The target was the SKP1-like protein from Solanum.

Target sequence: MYSNRLITLKTDDGEEFKLYEAVIIRSQVIKNIVEDVARACNSIPLSNIDGKIMTKVIEYWKKHSEKGVSTDQLNNFDKSFLKVHHSVVYDVLLAANNLDDNLLRNVMIQEVIDRIKGKTT

Starting minibinder sequence: SEAARRLLRHIKEVVLANIHEVMKISKKAGNTEVFRKASQLAEEMKNAQSPAEGLSVKARFFQMLKDNLQ

Computed backbone of the complex, before any changes:
Amino acid sequence: MYSNRLITLKTDDGEEFKLYEAVIIRSQVIKNIVEDVARACNSIPLSNIDGKIMTKVIEYWKKHSEKGVSTDQLNNFDKSFLKVHHSVVYDVLLAANNLDDNLLRNVMIQEVIDRIKGKTT
Amino acid sequence: SEAARRLLRHIKEVVLANIHEVMKISKKAGNTEVFRKASQLAEEMKNAQSPAEGLSVKARFFQMLKDNLQ
């Protein structure tokens, strides 16, 4: 469906990531930009996201855009993806909000609530 | 102005989606304190009448999550 066009994402700290369109359109912000035929953009600046956090987001996008990946493989990936410090969980949630990535946002919100450990009774 | 109203609507849409997901997950988990705080912030966002008010609610929502996470 989406082209094999390479798009450069440039993070707040100046890191650049060259990625295929199909990987990055999970973000509604990015999707709107790349689908705007009036824009001939090959580079998208991302504000308020540093390269460390963007690397984590890209790992998620790449795994969840792979063809032929089983549900079990995705579940195992997500488990490993979430083995990070709570500050990284929070920062990835903020990145998902800034990118308007609804699916990643829901995953990260679930993890935040799981870690907050409210009384269940 | 009309531009301010459109900006406010956009802020409400994006942030309320986050708040509602927190409400859903916290209710299912039985985390009543987070559910209550998120519910109050959702009402504040619905009642916000300017982009500045909307951004203030957004900041408090994410700070609430950060504080509870630590």
């Amino acid at each position: 469906m989406y082209s094999n066009r390479l798009i450069t994402l440039k993070t707040d700290d100046g890191e650049e990531f060259k990625l295929y369109e199909a990987v990055i359109i999970r973000s509604q912000v990015i999707k709107n930009i790349v689908e705007d035929v009036a824009r001939a953009c090959n580079s998208i600046p991302l504000s308020n996201i540093d390269g460390k956090i963007m690397t984590k987001v890209i790992e998620y996008w790449k795994k969840h855009s792979e063809k032929g990946v089983s549900t079990d493989q995705l579940n195992n990936f997500d488990k490993s993806f979430l083995k990070v410090h709570h500050s990284v969980v929070y920062d990835v949630l903020l990145a998902a909000n800034n990118l308007d990535d609804n699916l990643l946002r829901n995953v990260m919100i679930q993890e935040v609530i799981d870690r907050i450990k409210g009384k269940t009774t | 102005s009309e531009a301010a109203r459109r900006l406010l609507r956009h802020i409400k849409e994006v942030v309320l989606a986050n708040i509602h997901e927190v409400m859903k997950i916290s209710k299912k988990a039985g985390n009543t304190e987070v559910f209550r705080k998120a519910s109050q912030l959702a009402e504040e966002m619905k009642n916000a009448q300017s982009p500045a008010e909307g951004l203030s609610v957004k900041a408090r929502f994410f700070q609430m999550l950060k504080d509870n996470l630590q």

All structures and outcomes below were predicted rather than measured, and real binding may differ.

## Design 1

A17→K, in binder helix 1, was expected to help, and this design replaced the starting sequence as the current lead. Alanine had only grazed target R105. Lysine lay against that residue and formed a salt bridge with target D100, which presumably outweighed the cost of placing a positive charge near the arginine.

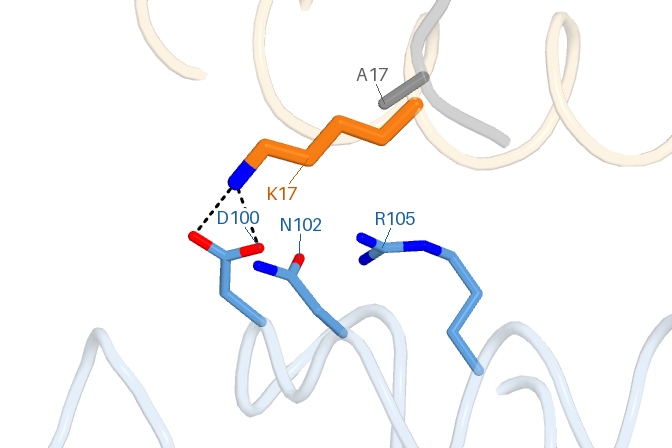
A17→K, with the old side chain in gray, the new one in orange and target D100, N102 and R105 in blue. Throughout, dashed lines are the polar contacts of just the one model drawn; the text goes by what most predictions agree on, which may be fewer bonds.

## Design 2

The helix 3 swaps F62→L/L69→I scored far below the current lead and were dropped. Binder F62 had rested against target Y90, L93, L94 and N97, and binder L69 against target H86, Y90, V112 and R115. The variant could not be placed reliably on the target. Both replacements were hydrophobic, suggesting that size or shape mattered at one or both positions.

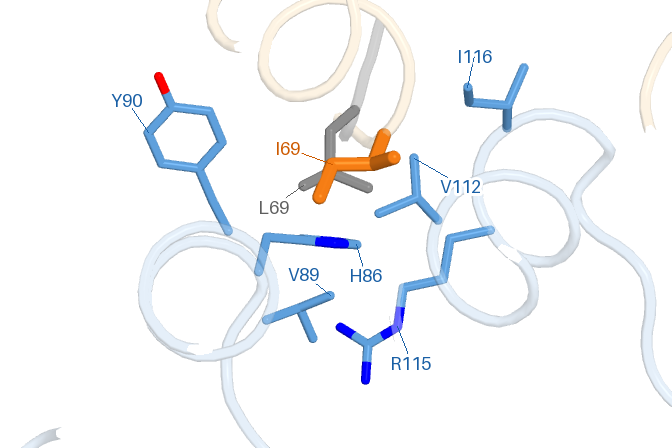
L69→I with target H86, V89, Y90, V112, R115 and I116.

## Design 3

A29→E, in helix 1, was predicted to diminish binding and was not kept. Alanine had made marginal contact with target I113. Glutamate hydrogen-bonded to target Q110, and binder L69 gained a backbone hydrogen bond to target K119. However, the new carboxylate sat near target D114, where repulsion may have outweighed those gains.

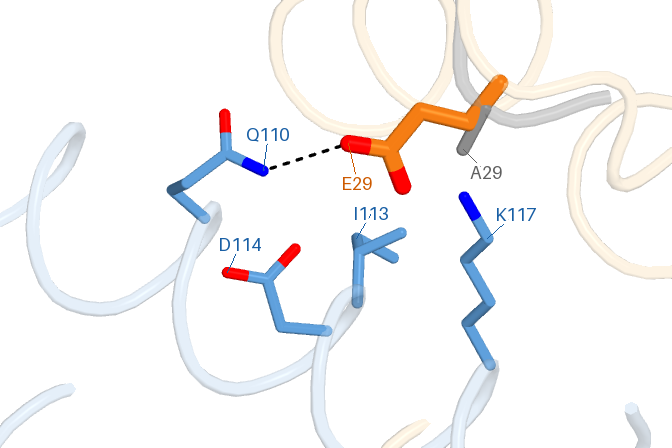
A29→E with target Q110, I113, D114 and K117.

## Design 4

With E21→Y/N68→F, in helices 1 and 3, the design was inferior by the score and was set aside. The rings kept their predecessors' partners, target N106 and I109 for position 21 and target I116 for position 68. Elsewhere, binder N18 gained a hydrogen bond to target R105 and binder V34 met target I116, but binder K17 lost its salt bridge to target D100 and its contact with R105. That indirect loss may explain the decline, which could not be assigned to either swap.

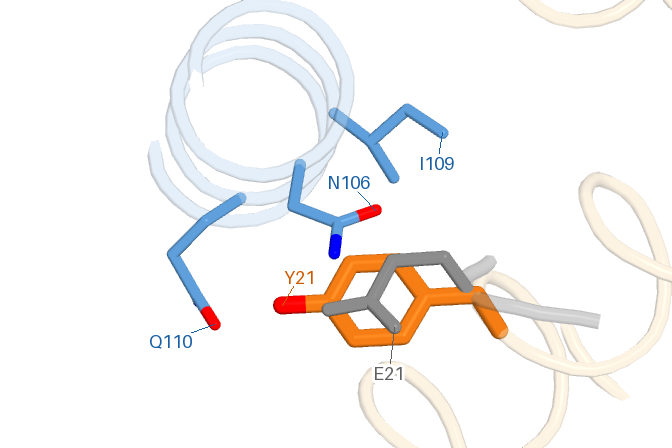
E21→Y with target N106, I109 and Q110.

## Design 5

I25→L/K66→W, in helices 1 and 3, was predicted to boost binding, and both swaps joined K17 in the current lead. Leucine met the same target residues as isoleucine, namely I109, Q110 and I113. Where lysine had reached only target Y90, the broad tryptophan ring also covered H86 and S87. Binder K17 added a hydrogen bond to target N102, and binder N68 and L69 formed backbone hydrogen bonds with target K119. Wider coverage by tryptophan was a plausible cause, although neither swap was tested alone.

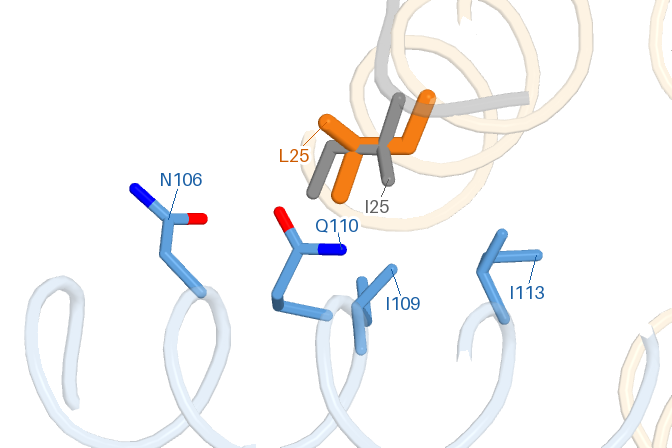
I25→L with target N106, I109, Q110 and I113.

## Design 6

F62→W/L65→Y, both in helix 3, was expected to hurt greatly and was rejected. Binder F62 had occupied the largely hydrophobic patch around target L93 and L94, while binder L65 had just brushed target L93 and V112. No dependable bound arrangement emerged for the variant. Two enlarged side chains might have crowded this region, but there were no new contacts to confirm it.

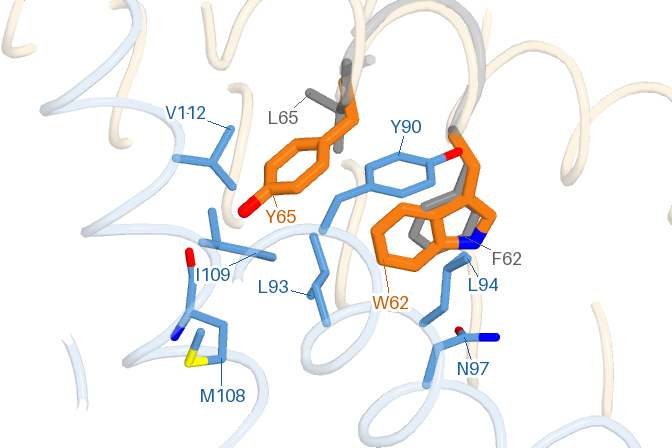
F62→W/L65→Y laid onto the earlier design's pose, with target Y90, L93, L94, N97, M108, I109 and V112.

## Design 7

The helix 1 pair K17→Q/S26→G was far inferior by the score, so the current lead stood. Glutamine hydrogen-bonded to target R105 but gave up lysine's salt bridge to target D100 and hydrogen bond to N102. Binder V14 also lost contact with target N97 and D100, and binder N18 no longer nestled against N97. Position 26 remained in faint contact with target I113. Losing the charge probably contributed, and glycine may also have destabilized the helix.

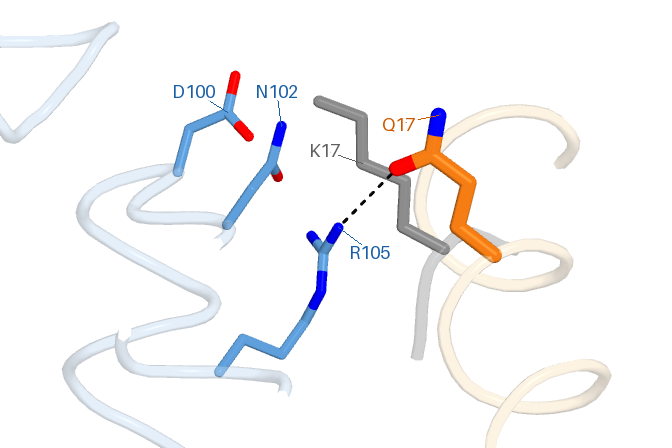
K17→Q with target D100, N102 and R105.

## Design 8

E21→R/A29→E, in helix 1, gave a design expected to be a weaker binder, and neither swap was retained. Arginine kept the contact with target I109 but lost that with N106, and binder K17 lost its hydrogen bond to target N102. Position 29, previously just within reach of target I113 and K117, formed a salt bridge with K117. That ion pair at the interface edge apparently did not offset the losses.

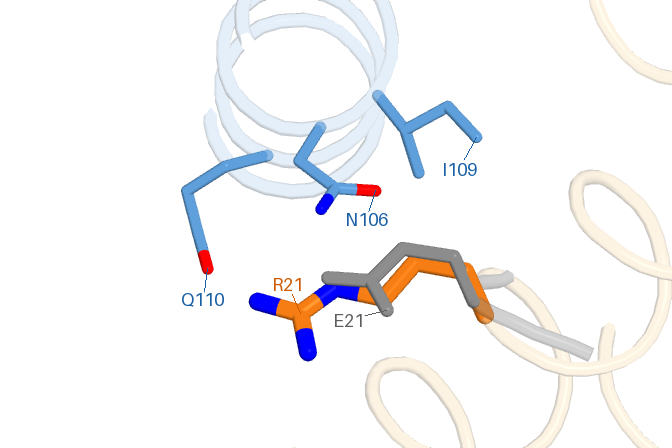
E21→R with target N106, I109 and Q110.

## Design 9

K17→F/Q70→S, in helix 1 and the terminal loop, was predicted to diminish binding sharply and was discarded. Phenylalanine lay against target N102 but lacked lysine's polar bonds to target D100 and N102. Serine preserved the backbone hydrogen bond to target K119 but lost glutamine's contact with H86. Binder V14 and N18 shed the same contacts as in design 7, although N18 gained a hydrogen bond to target R105. The recurrence suggested that lysine helped seat this stretch of helix 1.

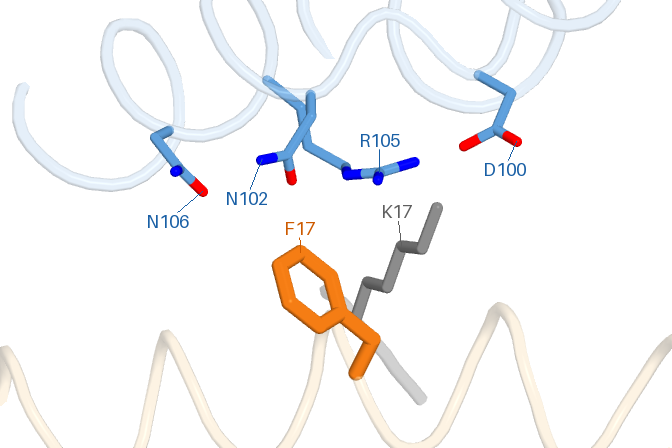
K17→F with target D100, N102, R105 and N106.

## Design 10

E13→R, in helix 1, scored about level with the current lead and was not adopted. Glutamate had made no persistent contact, whereas arginine formed a salt bridge with target D100. Meanwhile, binder N18 lost its close fit against target N97. Because binder K17 already paired with D100, a second positive partner may have had little to add.

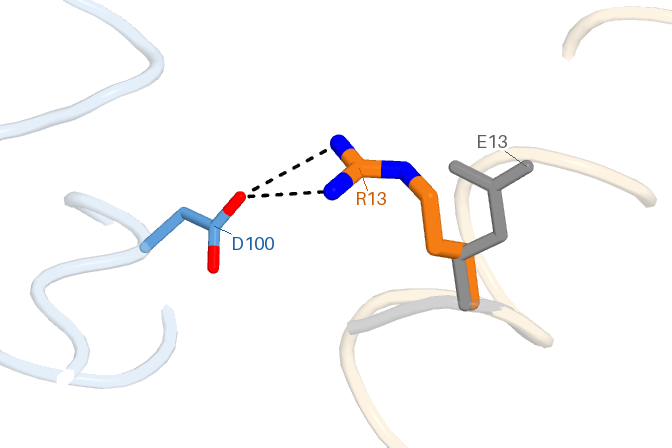
E13→R with target D100.

## Design 11

Combining K17→Q/D67→W, in helices 1 and 3, was expected to hurt, and the current lead was unchanged. Glutamine again traded the bonds to target D100 and N102 for a hydrogen bond to R105, with the same losses at binder V14 and N18. Neither aspartate nor tryptophan at position 67 engaged the target consistently, making position 17 the likelier cause. The contacts did not explain why the decline was smaller than in design 7.

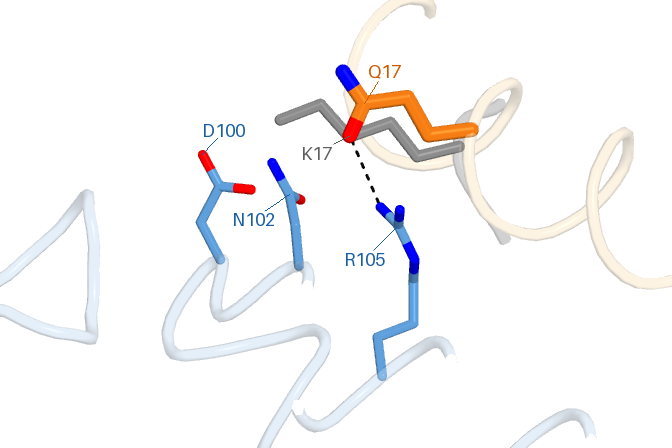
K17→Q with target D100, N102 and R105.

## Design 12

V34→A/L65→S, in helices 2 and 3, scored far below the current lead and was abandoned. Binder V34 had only skimmed target I113, as L65 had target L93 and V112, yet the variant yielded no trustworthy complex. Such light contacts did not account for the result. One or both hydrophobic side chains may instead have supported the binder's own helical bundle.

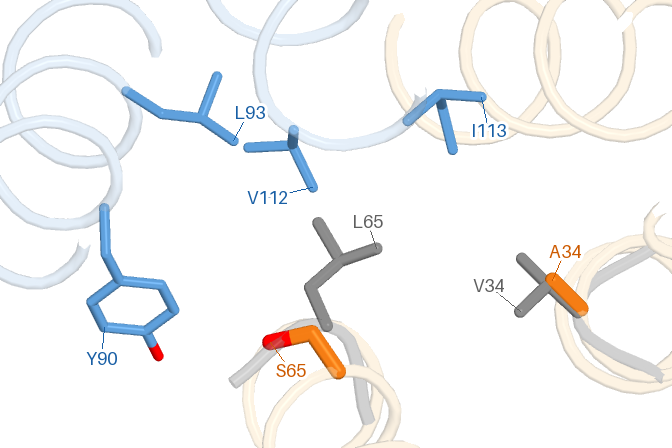
V34→A/L65→S laid onto the earlier design's pose, with target Y90, L93, V112 and I113.

## Design 13

The design carrying V14→I/K17→R in helix 1 was expected to be a weaker binder and was not taken forward. Isoleucine kept valine's contact with target D100 but lost N97. Arginine preserved the salt bridge to target D100 and still lay against the like-charged R105, but lacked the hydrogen bond to N102. Precise fit therefore seemed to matter in addition to charge, though the two swaps were not separated.

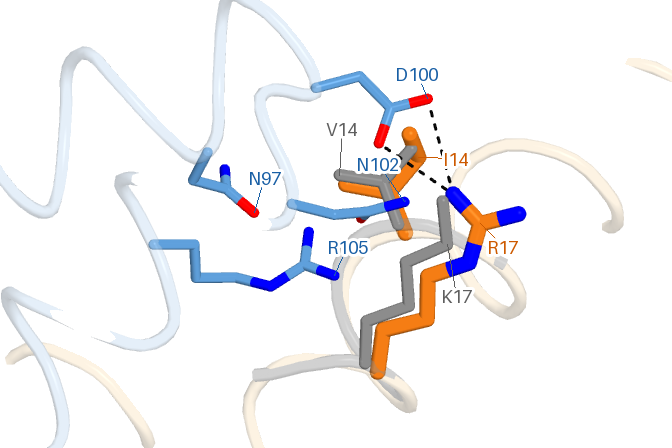
V14→I/K17→R with target N97, D100, N102 and R105.

## Design 14

N68→H, in helix 3, left predicted binding essentially unchanged, and asparagine was retained. Both residues leaned on target I116 and made a backbone hydrogen bond with target K119. Neither interaction appeared to require asparagine's amide side chain.

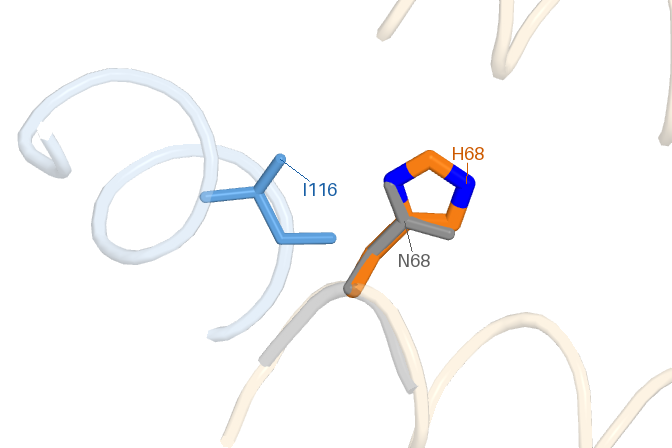
N68→H with target I116.

## Design 15

L55→I, in helix 3, was comparable to the current lead by the score and was not carried forward. Neither residue made lasting contact with the target, and the binder presumably accommodated a hydrophobic side chain of equal size.

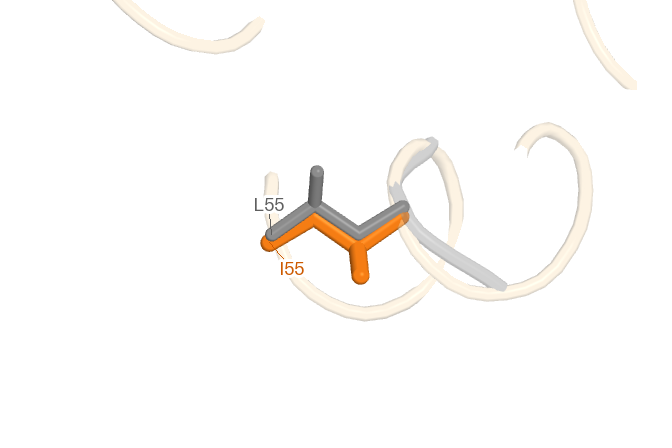
L55→I, with no target residue close enough to be drawn.

## Design 16

F62→G/L65→V, in helix 3, was predicted to diminish binding severely, leaving the current lead in place. Glycine removed the ring that had spanned target Y90, L93, L94 and N97, and valine shortened a side chain lying just beside target L93 and V112. The variant's placement was too uncertain to assign contacts. Lost hydrophobic surface and poorer helix formation were both plausible causes.

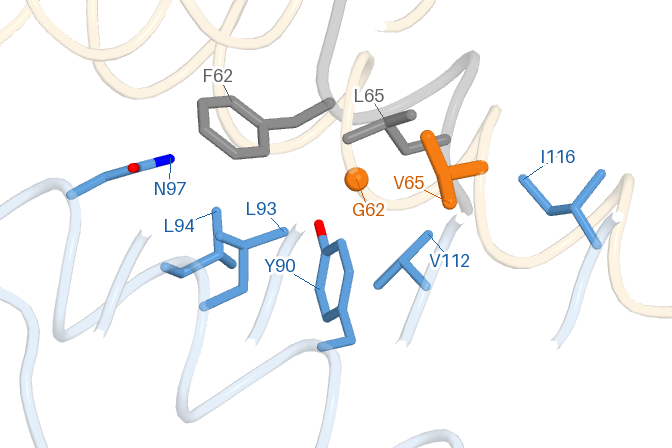
F62→G/L65→V with target Y90, L93, L94, N97, V112 and I116.

## Resulting sequence and interface

Design 5 was the best overall. It carried A17→K/I25→L/K66→W, scored far above the starting sequence and had a confidently predicted interface.

Its sequence was: SEAARRLLRHIKEVVLKNIHEVMKLSKKAGNTEVFRKASQLAEEMKNAQSPAEGLSVKARFFQMLWDNLQ

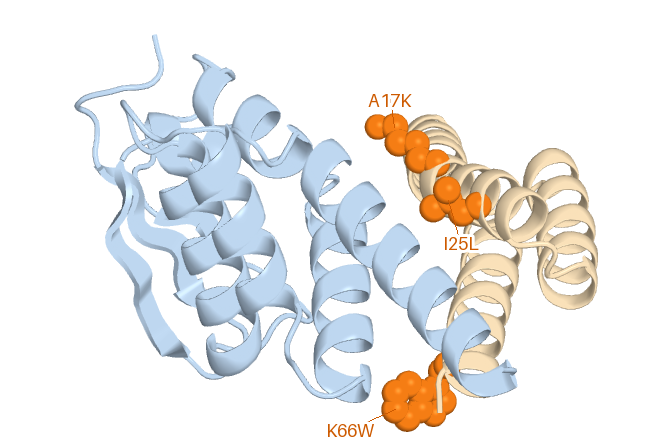
The whole final complex, with the target in pale blue, the binder in pale orange and the side chains changed by A17→K/I25→L/K66→W as orange spheres.

On binder helix 1, the predictions favored lysine at position 17, where it bonded to both target D100 and N102. Every design that replaced it scored lower, although each included a second swap. Nearby, binder V14 supplied a compact contact with target N97 and D100, and N18 a hydrogen bond to N97. Binder E21 lay along target N106 and I109, and the aliphatic V22 and L25 covered the surface around target I109 and I113.

On helix 3, they favored phenylalanine at 62 against target Y90, L93, L94 and N97, tryptophan at 66 across target H86, S87 and Y90, and leucine at 69 among target H86, Y90, V112 and R115. Binder residues 68 to 70 added backbone hydrogen bonds with target K119, and position 68 accepted histidine as well as asparagine.

The predictions disfavored glutamate at binder position 29 and, in paired swaps, tyrosine or arginine at 21. Extra salt bridges brought no net gain. Every pair that altered binder F62 or L65 fared far worse, so the predictions favored preserving the size and shape of these hydrophobic residues, even where direct contact with the target was slight.